Interviewer: The target is a DUF1858 domain-containing protein, or possibly one domain of it: MKEVDLKKSVHDLTETYPELIGILKELGFLGVANGVMRNTVGRVTTIPQGAQKMGKDLGEVIKILEASGFQIKP

The starting binder is a nanobody of 118 residues: EVQLVESGGGLVQPGGSLRLSCAASGFELRYVFMSWVRQAPGKGLEWIGRIRLLGSTQYNPSLKSLVTISRDNSKNTLYLQMNSLRAEDTATYYCAREIPALGRFDYWGQGTTVTVSS

In silico complex, binder last:
Amino acid sequence: MKEVDLKKSVHDLTETYPELIGILKELGFLGVANGVMRNTVGRVTTIPQGAQKMGKDLGEVIKILEASGFQIKP
Amino acid sequence: EVQLVESGGGLVQPGGSLRLSCAASGFELRYVFMSWVRQAPGKGLEWIGRIRLLGSTQYNPSLKSLVTISRDNSKNTLYLQMNSLRAEDTATYYCAREIPALGRFDYWGQGTTVTVSS
């Protein structure tokens, strides 16, 4: 089971699970498809922080990640 | 319980068009990636394309000019529009729910059969 720890950075999560890049891009996370941005802004951004910045409901983001086959660790 | 029910198949002449439907229940299409897949008689499975969370699509390059995938989240229904049909498009067409973290499909419909014949 692939686990997404919401306390981890977008950089660390996408390094562990590259398929998250596509999912987060589809959710509107700015710059996640750009490797330079993942290595800079992504190192200091968590999924909850990115959701807030994008105006996305974290609950919906979590449902999408779960439907994509991930187990969420809050 | 998850169910996927394809419909809209039938006999069509070469050059014709057909729109297939996939009615989903037990989950909401807007939270998942969905694909269309087909199987011609005596052949293996051929991936047609997918629709993603925000409605963007990706297609098998060999079929890209012939097909369009869409969905209606309010009806929880996925569609496949096929145009300029040829005899080689004769197949059973399936919709399937994707699990991207596992790189596979977890639920399939029963399929709807399309026959392209003059």

How does it sit on the target?

Designer: The model cannot place it with any certainty. All structures and outcomes here are computed from modelled complexes, and none is measured. Each trial makes one or two swaps in the template, meaning the best design so far. Numbering runs sequentially along each chain and follows no antibody scheme.

Interviewer: What do P100Y and A101Q do in the binder's CDR3 loop?

Designer: The pair underperforms in silico, so the template stays. Both swaps add bulk, but with neither design reliably placed, there are no contacts to explain the result.

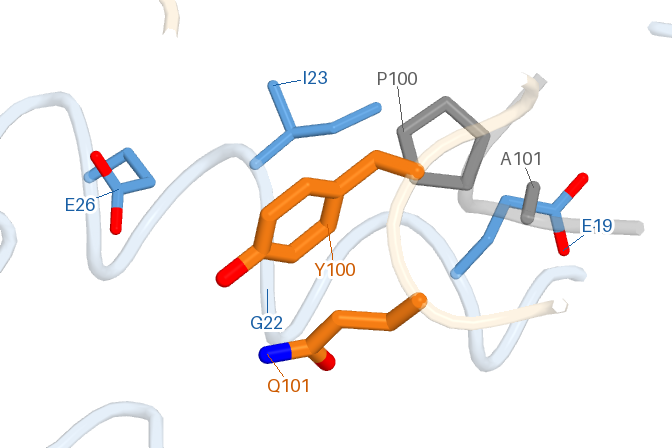
P100Y and A101Q near target E19, I23 and E26, with the old binder laid onto the new pose, old side chains gray, new ones orange and target residues blue. The close-ups each come from a single predicted structure, whose polar contacts are dashed; the text counts only contacts that most of the models share.

Interviewer: And L54S, in CDR2?

Designer: It is predicted to be deleterious and is set aside. A hydrophobic side chain becomes small and polar, but the pose remains uncertain, and so does the cause.

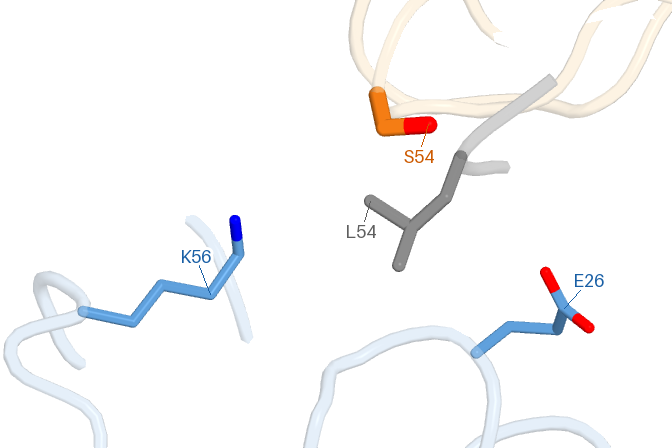
L54S with target E26 and K56.

Interviewer: What about L54V with I99T in CDR3?

Designer: That variant is inferior by the score and is dropped. Both side chains shrink, and again there is no dependable interface to interpret.

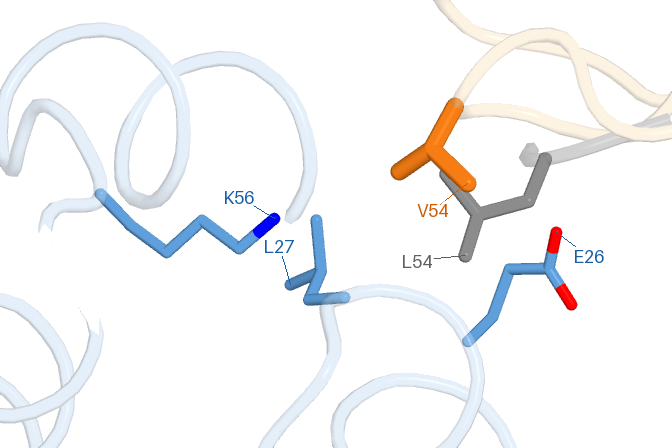
L54V beside target E26, L27 and K56.

Interviewer: How do F33R in CDR1 and L53F in CDR2 fare?

Designer: The modelled interface improves, and this becomes the template. A definite pose appears, with binder R33 forming a salt bridge to target E26 and binder F53 lying against target I23, E26 and I64, all helical residues. A positive charge meets an acid and a ring meets hydrophobic side chains, but this trial cannot divide the credit.

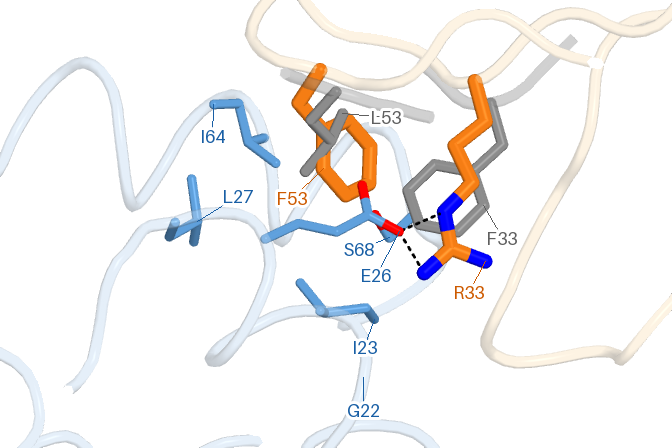
L53F and F33R among target I23, E26, L27 and I64.

Interviewer: What if F53L restores the leucine while R33 stays?

Designer: The design is less likely to bind, by the model, so F53 is kept. Without the ring against target I23, E26 and I64, the pose becomes uncertain again. This suggests that phenylalanine helps seat the binder in a way R33 alone cannot.

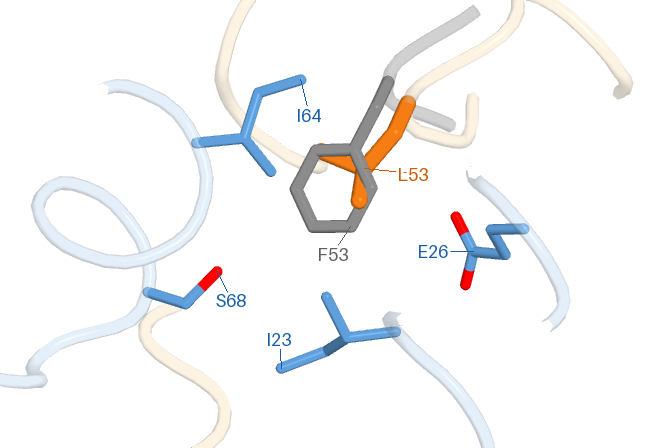
F53L with target I23, E26, I64 and S68.

Interviewer: What comes of I99N and P100I in CDR3?

Designer: Together they outperform the template in silico, and both carry forward. Binder position 99 only grazes the target before and after. Binder I100 keeps proline's packing against target I23 and S68, reaches E19, and adds a backbone-to-backbone hydrogen bond with S68. Binder V32 also meets target A67. Isoleucine has the backbone NH that proline lacks, which may explain the gain, though neither swap is tested alone.

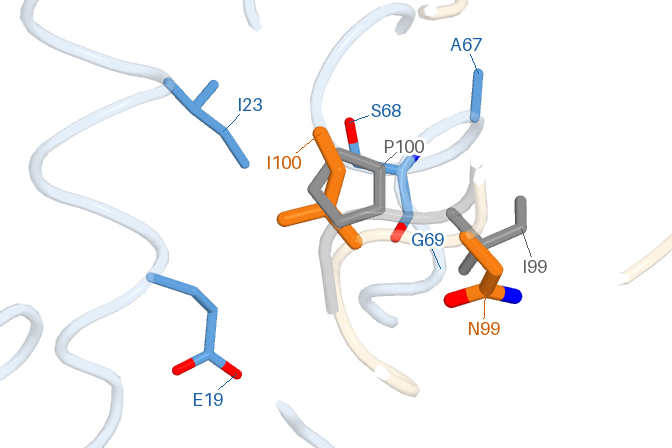
P100I and I99N near target E19, I23, S68 and G69.

Interviewer: And R33Y with I100G?

Designer: The modelled interface deteriorates sharply, and the template stands. Binder Y33 rests against target E26 without arginine's salt bridge. Binder G100 loses the backbone bond and merely brushes target E19, I23 and S68, while binder V32 leaves target A67. Glycine probably costs both packing and loop rigidity, but the tyrosine may share the blame.

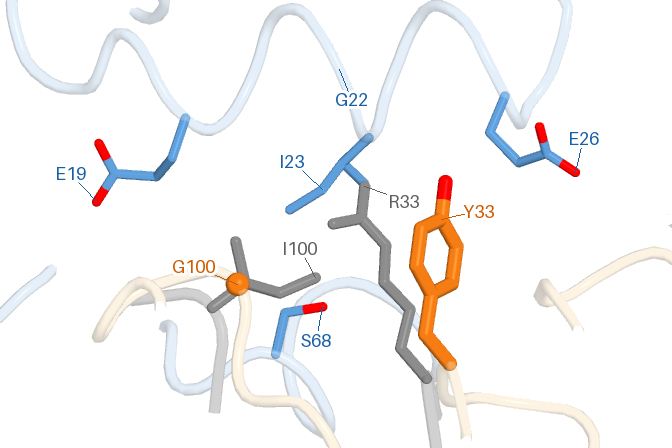
I100G and R33Y with target E19, I23, E26 and S68.

Interviewer: How does F53L behave on this template?

Designer: It is again inferior by the score, so F53 remains. This time the pose holds. Binder L53 meets the same target I23, E26 and I64 and adds a backbone hydrogen bond to E26. Binder L54 gains contact with that glutamate, while binder R52 loses its salt bridge to it. Leucine may fill the site less fully than the ring does.

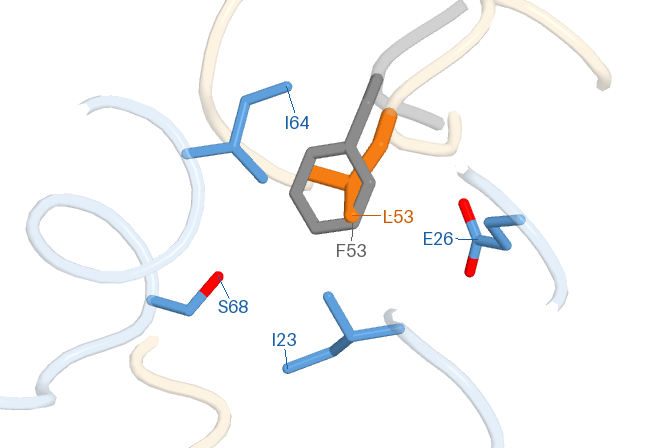
F53L beside target I23, E26, I64 and S68.

Interviewer: What about F53S with I100Q?

Designer: The combination is predicted to be deleterious and is not kept. Of the ring's partners, binder S53 retains only target I64. Binder Q100 keeps target I23 and the backbone bond to S68, adding another hydrogen bond there, but loses packing against E19 and S68. Binder L54 gains target L27. The new contacts apparently fail to repay the packing lost at the two positions.

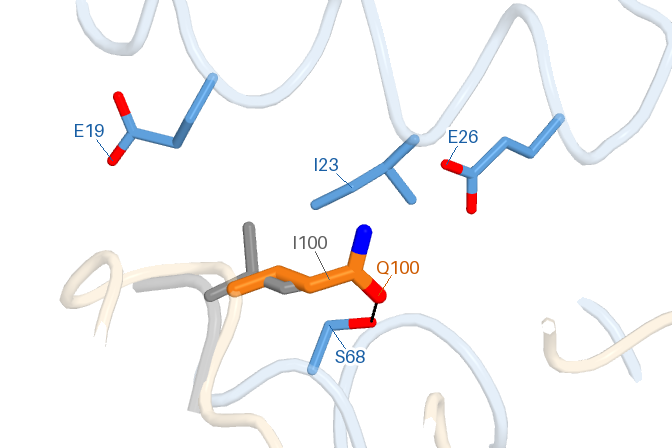
I100Q with target E19, I23, E26 and S68.

Interviewer: What does A101L do in CDR3?

Designer: It underperforms by a wide margin in silico, so alanine stays. Binder A101 nestles against the target's loop residues G69 and F70, while its backbone hydrogen-bonds to target K2 and S68. Leucine packs against more residues but loses both bonds. Its neighbour I100 also loses its bond to target S68 and its contact with E19. The larger side chain seems to push the two backbones apart.

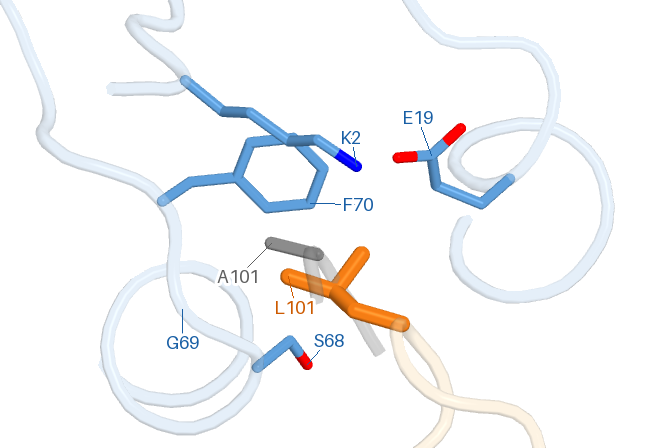
A101L among target K2, E19, S68, G69 and F70.

Interviewer: And Y31F in CDR1, together with N99D?

Designer: By the model, that variant is less likely to bind, and it is dropped. Binder F31 still lies against target E60, K63 and I64, but lacks the hydroxyl to hydrogen-bond with E60. Binder position 99 stays marginal. Elsewhere, binder R52 loses its salt bridge to target E26, and binder V32 and I100 lose some packing. Either the missing hydroxyl or the added negative charge could be responsible.

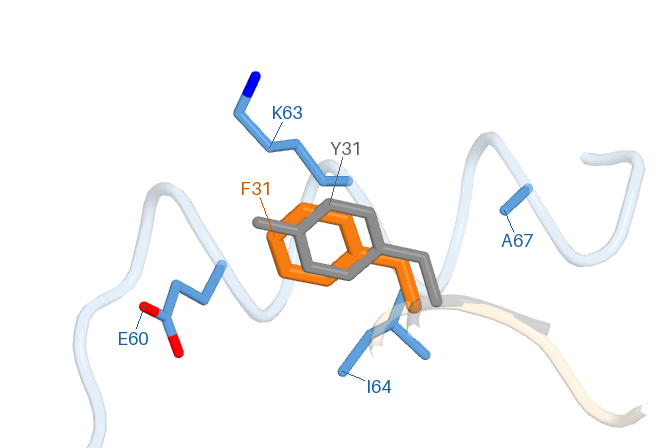
Y31F with target E60, K63, I64 and A67.

Interviewer: How does L54S fare in the present template?

Designer: It is superior by the score and carries forward. Binder L54 hardly reaches target E26, whereas serine hydrogen-bonds to it, and binder F53 now also contacts target L27. These gains seem to outweigh losing binder R33's salt bridge and V32's packing. The same swap is unfavourable in the starting design, so serine probably helps only once the binder is seated beside the glutamate.

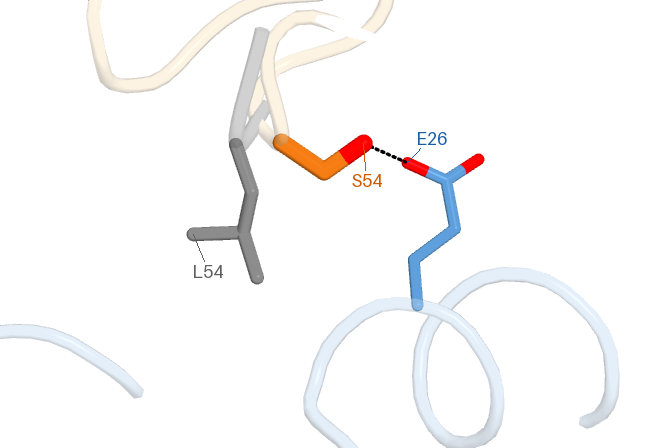
L54S beside target E26.

Interviewer: What happens with R52L and F53L, both in CDR2?

Designer: They are predicted to be strongly deleterious, and neither is kept. Binder L52 still touches target E26 but offers no positive charge. Binder L53 gains a backbone hydrogen bond to that glutamate yet loses target I23 and L27, and binder S54 loses its hydrogen bond. The earlier contacts of binder V32 and R33 return, evidently without compensating. The result fits the other F53L trials, though R52L's share is unknown.

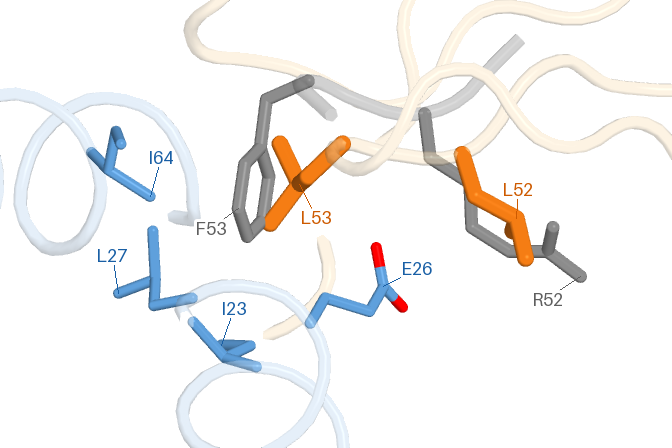
F53L and R52L with target I23, E26, L27 and I64.

Interviewer: And R33F, which restores the starting residue in CDR1?

Designer: The design is more likely to bind, by the model, and becomes the template. Binder R33 has no stable partner by this stage, while phenylalanine lies against target E26. With serines already hydrogen-bonding to that acid, a ring that packs may be worth more than an unpaired charge.

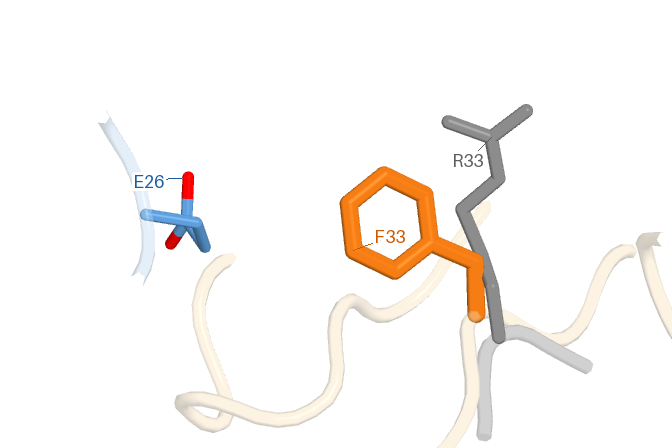
R33F next to target E26.

Interviewer: What about Y31Q, in the same loop?

Designer: It is far inferior by the score, and tyrosine is retained. Binder Y31 lies along target E60, K63 and I64 and hydrogen-bonds to E60. With glutamine, the model can no longer settle on a placement for the binder. An amide can donate a hydrogen bond but lacks the broad face of a ring, which probably anchors CDR1 on this helix.

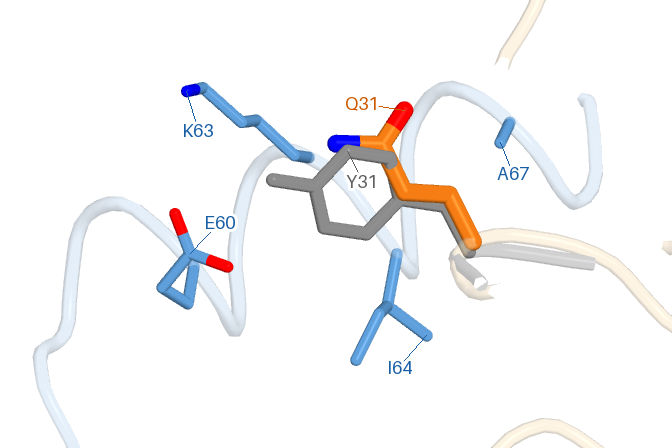
Y31Q with target E60, K63, I64 and A67, the variant laid onto the earlier design's pose.

Interviewer: What does S56R do in CDR2?

Designer: It is predicted to be roughly neutral, so serine stays. Binder S56's hydrogen bond to target E26 is exchanged for a salt bridge and some packing. The cost of ordering and desolvating a long, charged side chain may cancel what it adds.

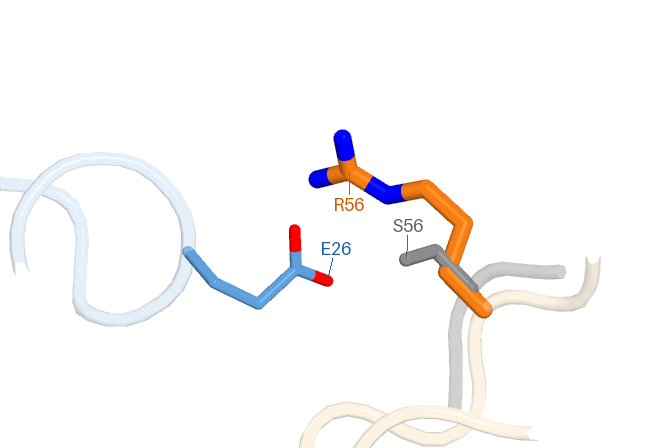
S56R beside target E26.

Interviewer: And S54Y with I100L?

Designer: The pair underperforms in silico and is set aside. Binder Y54 rests against target L27 and I64, giving up serine's hydrogen bond to E26. Binder L100 keeps target I23 and S68, including the backbone bond, but no longer packs against E19. Either loss could account for the decline.

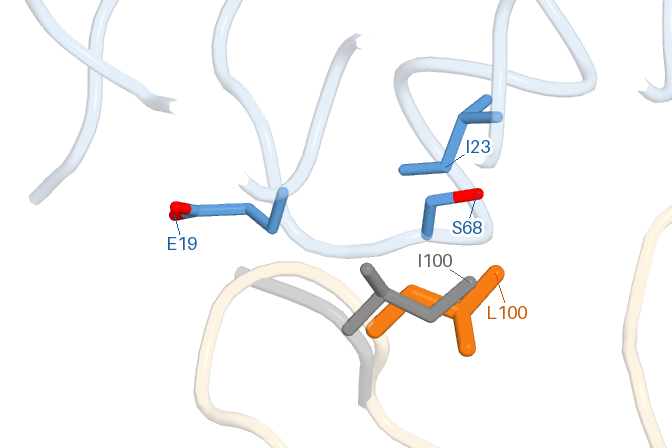
I100L with target E19, I23 and S68.

Interviewer: How do Y31F and S54R fare together?

Designer: The modelled interface deteriorates greatly, so the template is unchanged. Binder F31 again keeps its packing but loses the hydrogen bond to target E60. Binder R54 bonds to the backbone of target E26 and touches L27, but sits close to target K56, another positive charge. That repulsion and the missing tyrosine hydroxyl may both contribute.

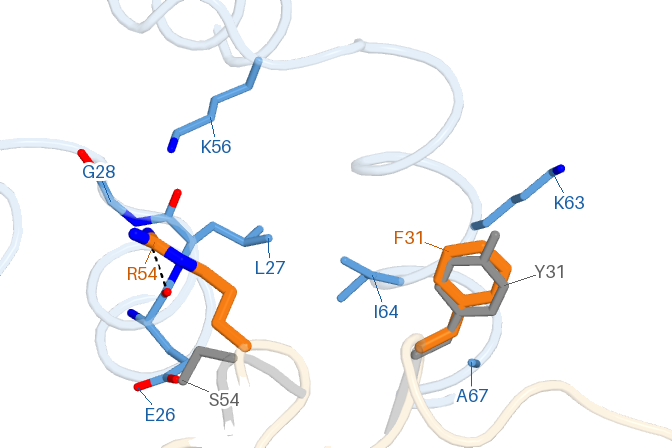
Y31F and S54R among target E26, L27, K56, K63 and I64.

Interviewer: What comes of S54D?

Designer: It makes the design much less likely to bind, by the model, and serine stays. Where binder S54 hydrogen-bonds to target E26, aspartate finds no lasting partner. Binder R52 and S56 also lose their hold on that glutamate, and binder F53 leaves target I23, although binder A101 picks up target E19 and I23. Repulsion between the two acids probably displaces CDR2.

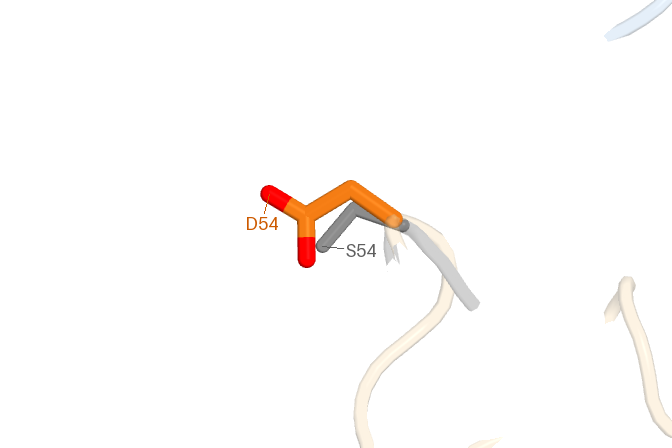
S54D, with the old binder laid onto the new pose and no target residue drawn.

Interviewer: Which design ranks highest overall?

Designer: The template reached with R33F, which is far superior to the start by the score and has a confidently modelled interface. It differs from the start by L53F, L54S, I99N and P100I, and its sequence is: EVQLVESGGGLVQPGGSLRLSCAASGFELRYVFMSWVRQAPGKGLEWIGRIRFSGSTQYNPSLKSLVTISRDNSKNTLYLQMNSLRAEDTATYYCARENIALGRFDYWGQGTTVTVSS

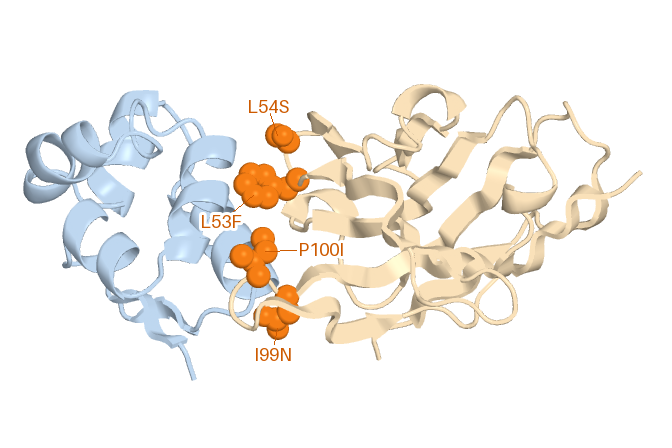
The whole final complex, with the target pale blue, the binder pale orange and the side chains that differ from the start as orange spheres.

Interviewer: So what does this target want from a binder?

Designer: The predictions favor two aromatic anchors on its helices. One is tyrosine at binder position 31, covering target E60, K63 and I64 and hydrogen-bonding to E60, which also forms a salt bridge with binder R30. The other is phenylalanine at binder position 53, against target I23, E26, L27 and I64.

Around target E26, they favor hydrogen-bond donors backed by packing. Once the binder is seated, serine suits its position 54, serine or arginine serves at 56, R52 supplies a salt bridge and F33 lies alongside. In CDR3, they favor isoleucine at 100 and a small alanine at 101, both pairing their backbones with target S68. Binder position 99 makes little direct contact.

The model argues against giving up either anchor ring, adding bulk at 101, or placing an acid at 54. Glycine at 100, leucine at 52, arginine at 54 and phenylalanine at 31 also look unfavourable, though each appears only alongside another swap.